Scientist: The target is the bacterial cell shape determination protein CcmA: MTVRNQKKYRTDIVNTVIGEDSTVKGVLHSQRSIRIEGSFEGEVNSQGEVYIGQKSKVKATLIAKHVVVGGEVIGNIEAIKSLHILKTGRVYGDIAGDELKIDEGGVYKGKVNMDIISAKNAYEGSFQLAKK

The starting antibody Fv, numbered sequentially along each chain, is: VH: QVQLQESGPGLVKPSQTLSLTCSFSGFSGPVILLAFGWIRQPSGKGLEWLAYIGEYDAKVYNPSLKSRLTISKDTSKNQVSLKITSVTAADTAVYFCARVRRLSLDYWGQGTLVTVSS VL: DIQMTQSTSSLSASVGDRVTITCRASQRIDIYLAWYQQKPGKAVKLLIYYTSRLQSGVPSRFSGSGSGTDYTLTISSLQQEDFATYFCQQSYNGPWTFGQGTKLEIK

Predicted starting complex, target first:
């Protein structure tokens, strides 16, 4: 059995973890992947993946190559390459990036800016519109 | 429609505190979700990033100036402020504010000249 | 700190020319590179973000490319309004830093 969705979106090692019972306010910049299971307020900028755990409550701008949301995010998400909203994920704010995946049960409310990848895929004829 | 305008004292004496204000308008969405930065440019020289204030008042300062800088955002007045303490002639520059988005400065003010002179 | 170097401080070209401006980072900065245009008496304009993405309202004659440490801004057909100074800026790591600028002069 593969854990495709979790492993496929990781491009590097997770070097920062905010645990479930932790509350952090501030700016978190990392060249590596970040896992947030607790509460965070401010800004998160990762040059890898940001994972938001199911019980996490985040009030922040998230900027990363890949973002996976299992919990609640209030704020804007710039997921440069991909955003994946899991079944338990709740996103309130504007989102942008090249690819969006929303599992059945996942929720977002706001504007989506995914135009470049959609137009490119349609033009080249070897496309994957992974919009659901 | 988007506007940013810096306001400053023009002339400041050495050892005093430089206070700058940036008034902004025309941005969509809640002000608490807007992010801004301050940049300066000494005459004939390059641009130097000074400070950032992000969503939920997250703040980052240029480490070389950190002890002298204070950035704040007043959402009721649509203003971002920067203070620089203990100024010297090296702080003479044009000061810009800008909106931060996508790890870049997508809208800039026109700049305001501040001269530090006795 | 990451140093950004624009080896050419001044460049002359004619309207209609293809112009390339280069920027080199002191270490790898991935996609985290932006280009700006500065004209005297005018607000600085963002042209390109994330190396190659065109800012809204910027003419399509502007394009950006690069990877690793070497980046370029290209103007495919120079216009009179393109006379300006051009700066690169990295956002890979704090503090954010700028190149010293390349002044583009139209013959």
């Amino acid at each position: 059995m593969t854990v495709r969705n979790q492993k496929k979106y990781r491009t590097d090692i997770v070097n920062t973890v905010i645990g479930e019972d932790s509350t952090v306010k501030g700016v978190l910049h990392s060249q590596r992947s970040i896992r947030i299971e607790g509460s965070f307020e401010g800004e998160v900028n990762s040059q890898g993946e940001v994972y938001i755990g199911q019980k996490s409550k985040v009030k922040a701008t998230l900027i990363a190559k890949h973002v996976v949301v299992g919990g609640e995010v209030i704020g804007n998400i710039e997921a440069i390459k991909s955003l994946h909203i899991l079944k338990t994920g709740r996103v309130y704010g504007d989102i942008a990036g090249d690819e969006l995946k929303i599992d059945e049960g996942g929720v977002y409310k706001g504007k989506v800016n995914m135009d470049i990848i959609s137009a490119k895929n349609a033009y080249e004829g070897s496309f994957q519109l992974a919009k659901k | 429609q988007v506007q940013l305008q810096e306001s400053g004292p023009g002339l400041v004496k050495p050892s005093q505190t430089l206070s700058l204000t940036c008034s902004f308008s025309g941005f969509s969405g809640p002000v608490i979700l807007l992010a801004f930065g301050w940049i300066r440019q000494p005459s004939g020289k390059g641009l130097e990033w000074l400070a950032y204030i992000g969503e939920y008042d997250a703040k980052v300062y240029n480490p070389s100036l950190k002890s002298r800088l204070t950035i704040s955002k007043d959402t009721s007045k649509n203003q971002v402020s920067l203070k620089i303490t203990s100024v010297t002639a090296a702080d003479t520059a044009v000061y810009f504010c800008a909106r931060v988005r996508r790890l870049s400065l997508d809208y800039w003010g026109q700049g305001t000249l501040v001269t530090v002179s006795s | 700190d990451i140093q950004m170097t624009q080896s050419t401080s001044s460049l002359s070209a004619s309207v209609g020319d293809r112009v390339t401006i280069t920027c080199r980072a002191s270490q790898r900065i991935d996609i985290y590179l932006a280009w700006y245009q500065q004209k005297p008496g005018k607000a600085v304009k963002l042209l390109i973000y994330y190396t190659s993405r065109l800012q809204s309202g910027v003419p399509s004659r502007f394009s950006g490319s690069g990877s690793g440490t070497d980046y370029t801004l290209t103007i495919s057909s120079l216009q009179q309004e393109d006379f300006a100074t051009y700066f690169c800026q990295q956002s890979y790591n704090g503090p954010w830093t700028f190149g010293q600028g390349t002044k583009l002069e139209i013959k």

Colleague: Every structure and binding outcome here is predicted from a modeled interface, not measured.

Scientist: What does L:p.Tyr50Arg do to the light chain? The tyrosine rests against target Glu78 and Ile80.

Colleague: It scores far below the start. No reliable binding pose emerges, so contacts cannot explain the drop.

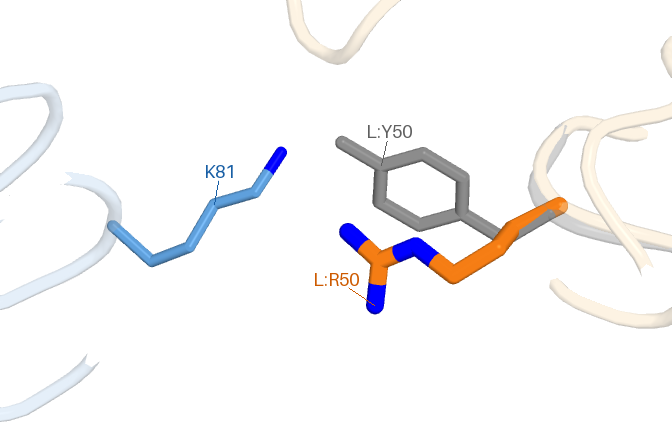
L:p.Tyr50Arg near target Lys81, with the old binder overlaid on the new pose (old side chain gray, new orange, target blue). Throughout, dashed lines are the polar contacts of just the one model drawn; the text counts only contacts that most of the models share.

Scientist: And L:p.Tyr50His, which keeps a ring beside those two target residues?

Colleague: The calculation strongly disfavors it too. The binder's placement is uncertain, but a smaller, more polar ring seems a poor substitute.

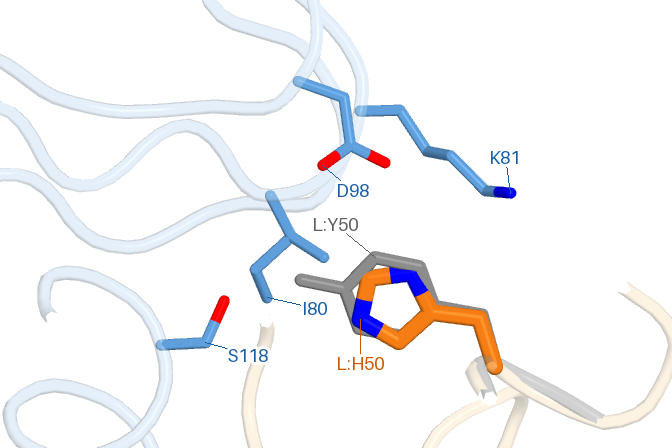
L:p.Tyr50His in overlay, with target Ile80, Lys81 and Asp98.

Scientist: What about L:p.Tyr92Arg? This tyrosine touches target Gln31 and Gln47, and its backbone hydrogen-bonds to the latter.

Colleague: It is predicted to impair binding severely. Without a dependable pose, I can only suspect arginine's charge or length.

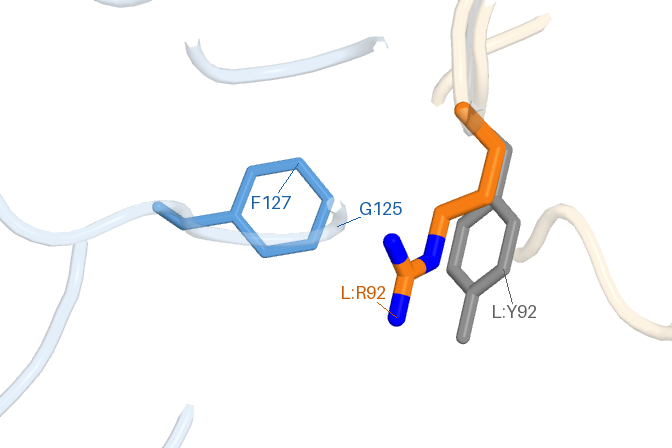
L:p.Tyr92Arg in overlay, with target Gly125 and Phe127.

Scientist: In the heavy chain, H:p.Gly54Ala replaces a CDR-H2 glycine with no lasting target contact. How does it fare?

Colleague: It scores above the start and becomes the best design so far. The added methyl meets target Glu43, probably filling a small gap. Alanine may also steady the loop.

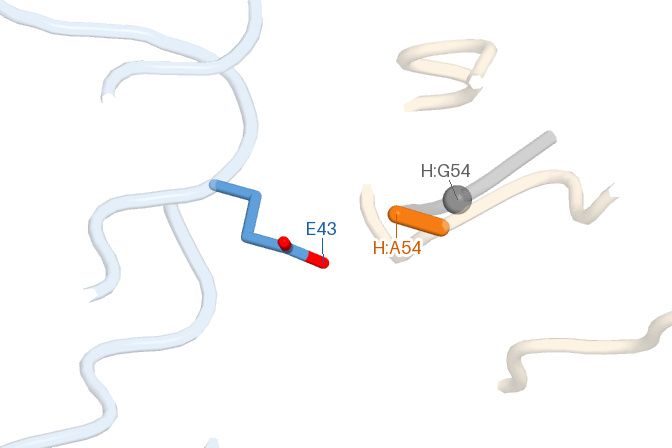
H:p.Gly54Ala beside target Glu43.

Scientist: On that background, what does L:p.Tyr32Gln do? This CDR-L1 ring lies against target Gln47 and Lys65.

Colleague: The variant is expected to be a much weaker binder. It cannot be placed reliably, though glutamine may lack the broad surface those long side chains need.

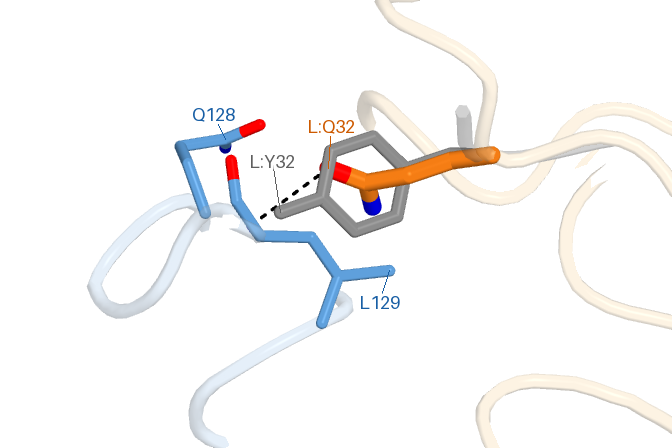
L:p.Tyr32Gln in overlay, with target Gln128 and Leu129.

Scientist: And L:p.Gly94Tyr, at a CDR-L3 glycine that makes no consistent contact?

Colleague: It is predicted to improve binding and is carried forward. The ring meets target His29, which also gains a hydrogen bond to the L:Tyr92 backbone. H:Leu103 contacts target Asn45, H:Ala58 shifts from target Gly42 to Gly26, and H:Tyr56 loses its packing against target Ile74. Covering the histidine plausibly drives the gain.

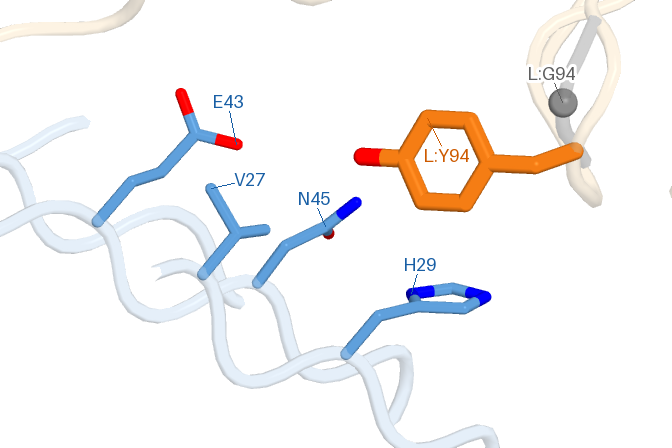
L:p.Gly94Tyr with target Val27, His29, Glu43 and Asn45.

Scientist: How about L:p.Tyr50Met? In the best design so far, that tyrosine leans on target Ile80.

Colleague: The calculation disfavors it. Methionine still reaches target Ile80, and L:Tyr32 joins it, so lost contacts are not the explanation. Together with arginine and histidine, this suggests the site prefers a large, flat ring.

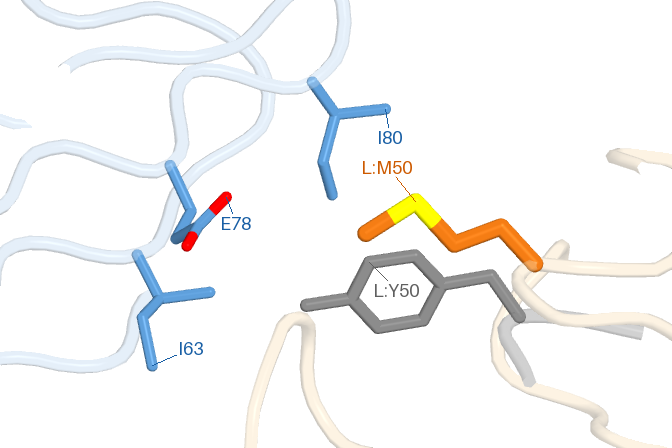
L:p.Tyr50Met with target Ile63, Glu78 and Ile80.

Scientist: What follows from H:p.Tyr56Phe? The tyrosine covers target Glu41, Gly42, Lys59 and Ala60, and hydrogen-bonds to the target's Ile74 backbone.

Colleague: It is predicted to be harmless but no better, so tyrosine stays. Phenylalanine touches target Lys59, Ala60 and Gly75. Meanwhile H:Glu55 bonds to target Asn76 and escapes the like charge of target Glu43, perhaps offsetting the lost hydrogen bond.

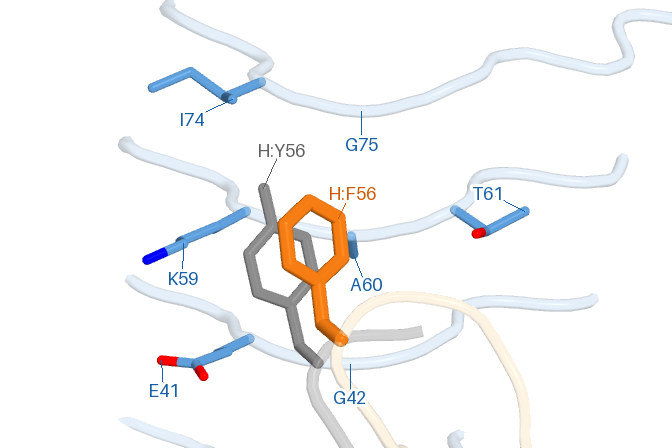
H:p.Tyr56Phe with target Lys59, Ala60, Ile74 and Gly75.

Scientist: And H:p.Tyr56His, on that same patch?

Colleague: This scores below the best design so far. Histidine keeps target Lys59, Ala60 and the backbone bond, and H:Glu55 shifts as it does with phenylalanine. I infer that a larger, less polar ring matters more than that bond.

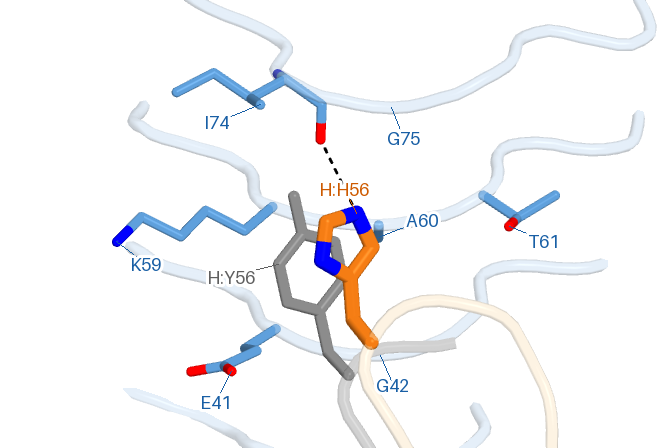
H:p.Tyr56His with target Glu41, Lys59, Ala60 and Ile74.

Scientist: H:p.Arg102Leu changes a CDR-H3 arginine that forms a salt bridge with target Glu78. What happens?

Colleague: It is predicted to be very harmful. Leucine touches target Glu78 and bonds to it through its own backbone, but the charge pair is gone, and H:Leu103 loses target Asn45. This acidic region probably calls for a positive partner.

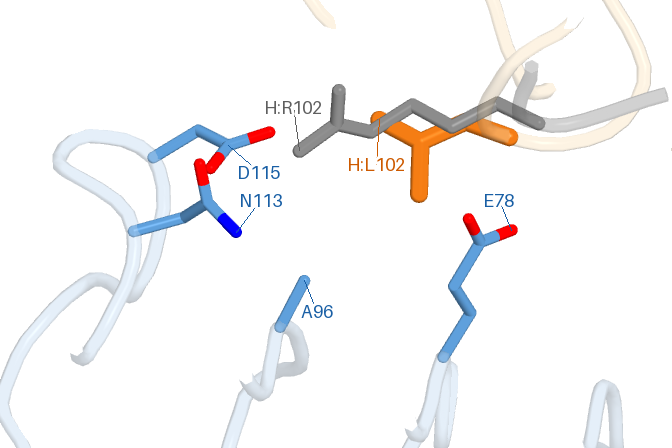
H:p.Arg102Leu with target Glu78, Asn113 and Asp115.

Scientist: What about H:p.Glu55Leu? The glutamate touches and hydrogen-bonds to target Thr61, close to the negative target Glu43.

Colleague: This variant is expected to be a weaker binder. Leucine meets target Gly42 and Ala60, but H:Ala54 loses target Glu43, and H:Tyr56 loses target Ala60 and its bond to target Ile74. The branched side chain seems to crowd its neighbors.

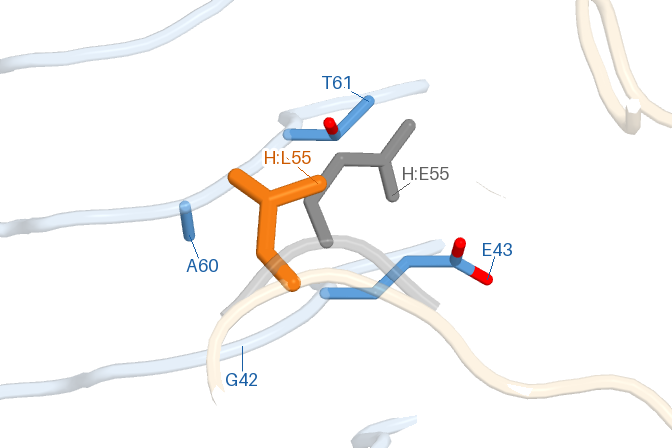
H:p.Glu55Leu with target Gly42, Glu43, Ala60 and Thr61.

Scientist: And H:p.Glu55Ala, replacing that same glutamate by target Thr61 and Glu43?

Colleague: It scores far above the best design so far and takes its place. Alanine only grazes target Gly42 and Thr61. However, H:Leu33 gains target Gly75, H:Ala58 regains target Gly42, and L:Arg53 bonds to the target's Ile80 backbone. Removing repulsion without leucine's bulk likely lets the surfaces settle together.

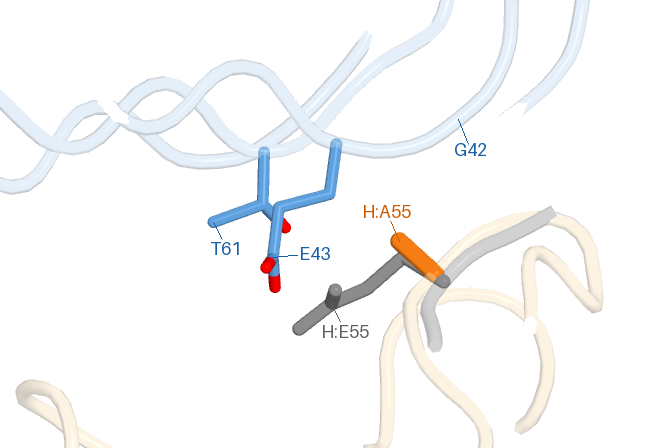
H:p.Glu55Ala with target Gly42, Glu43 and Thr61.

Scientist: How does L:p.Tyr92Gln fare? The tyrosine contacts target Gln31 and Gln47, while its backbone bonds to target His29 and Gln47.

Colleague: It scores about level and is not kept. Both backbone bonds persist, and glutamine trades the contact with target Gln31 for another hydrogen bond to target Gln47. The backbone may do most of the work, although arginine suggests limits on the side chain.

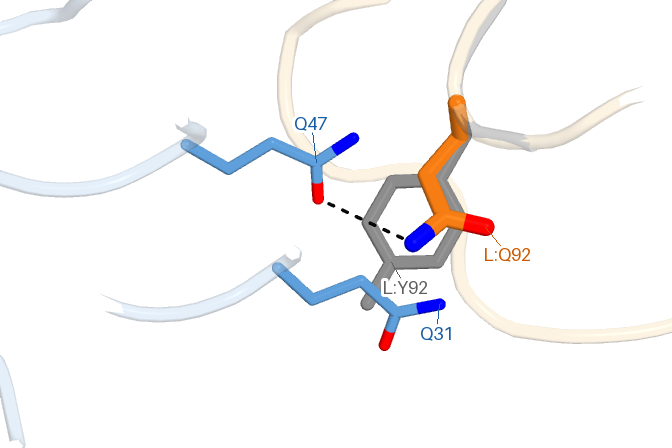
L:p.Tyr92Gln with target Gln31 and Gln47.

Scientist: What does H:p.Ala54His do, where the methyl sits against target Glu43?

Colleague: It is predicted to impair binding. Histidine touches and hydrogen-bonds to that glutamate, and L:Asn93 bonds to target His29. Yet the bonds from L:Arg53 to target Ile80 and from L:Tyr94 to target Asn45 disappear. A gap suited to a methyl may accept a ring only by shifting the binder.

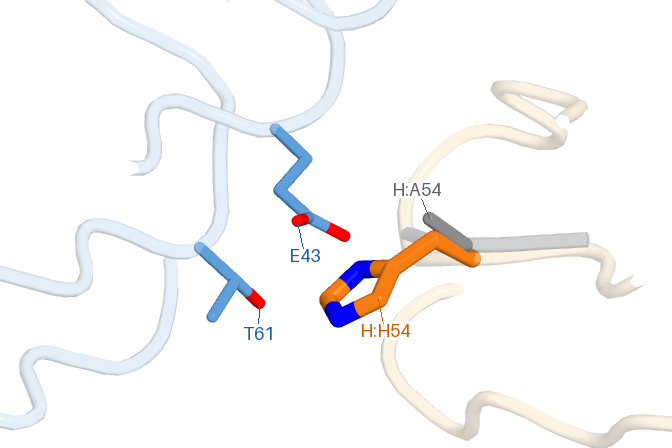
H:p.Ala54His with target Glu43 and Thr61.

Scientist: And L:p.Tyr49Trp, at a framework tyrosine that just brushes target Asp115?

Colleague: The calculation is essentially indifferent, so tyrosine stays. Tryptophan finds no stable contact, and L:Arg53 loses its bond to target Ile80. The position appears peripheral, and that bond alone seems to matter little.

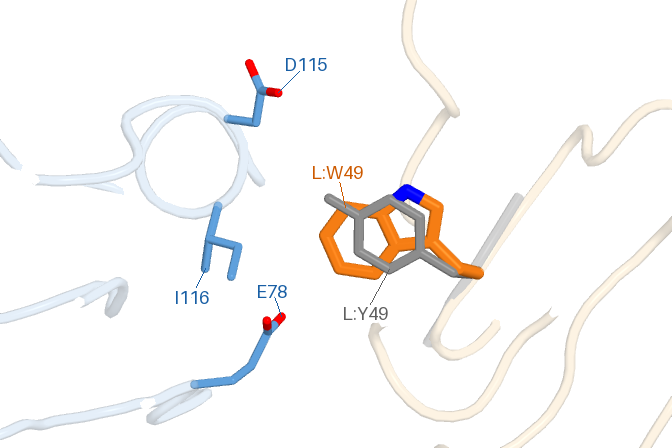
L:p.Tyr49Trp with target Glu78, Asp115 and Ile116.

Scientist: Which design ranks highest overall?

Colleague: The one combining H:p.Gly54Ala, H:p.Glu55Ala and L:p.Gly94Tyr. Its interface is modeled with confidence, and it is expected to be a much stronger binder than the start. Its sequence is: VH: QVQLQESGPGLVKPSQTLSLTCSFSGFSGPVILLAFGWIRQPSGKGLEWLAYIAAYDAKVYNPSLKSRLTISKDTSKNQVSLKITSVTAADTAVYFCARVRRLSLDYWGQGTLVTVSS VL: DIQMTQSTSSLSASVGDRVTITCRASQRIDIYLAWYQQKPGKAVKLLIYYTSRLQSGVPSRFSGSGSGTDYTLTISSLQQEDFATYFCQQSYNYPWTFGQGTKLEIK

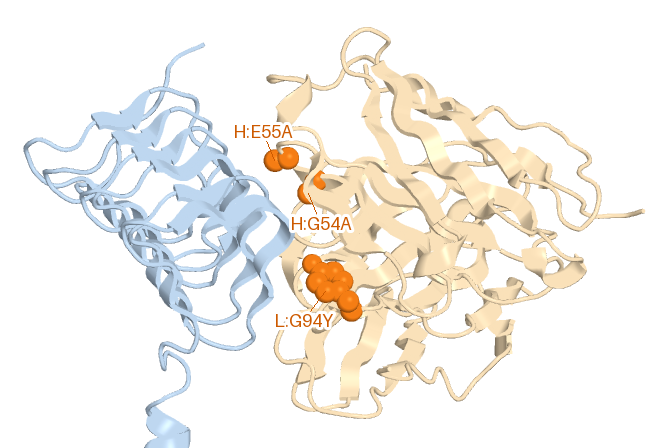
The final complex, with the target pale blue, the binder pale orange and side chains that differ from the start as orange spheres.

Scientist: So what does this target want from a binder?

Colleague: The predictions favor broad aromatic rings at L:Tyr50 against target Ile80, L:Tyr32 against target Gln47 and Lys65, and L:Tyr94 against target His29. At H:56, either tyrosine or phenylalanine serves over target Lys59 and Ala60. L:92 bonds through its backbone and accepts tyrosine or glutamine.

They also favor positive charge in CDR-H3. In the final model, H:Arg101 pairs with target Glu78, while H:Arg102 now pairs with target Asp115. Salt bridges also link L:Asp30 to target Lys65 and L:Arg53 to target Asp98, though no variant probes them.

Near target Glu43, small and neutral scores best, with alanine at both H:54 and H:55. The predictions argue against bulk at either position, negative charge at H:55, arginine at L:92, and giving up H:Arg102 or the large rings at L:32, L:50 and H:56.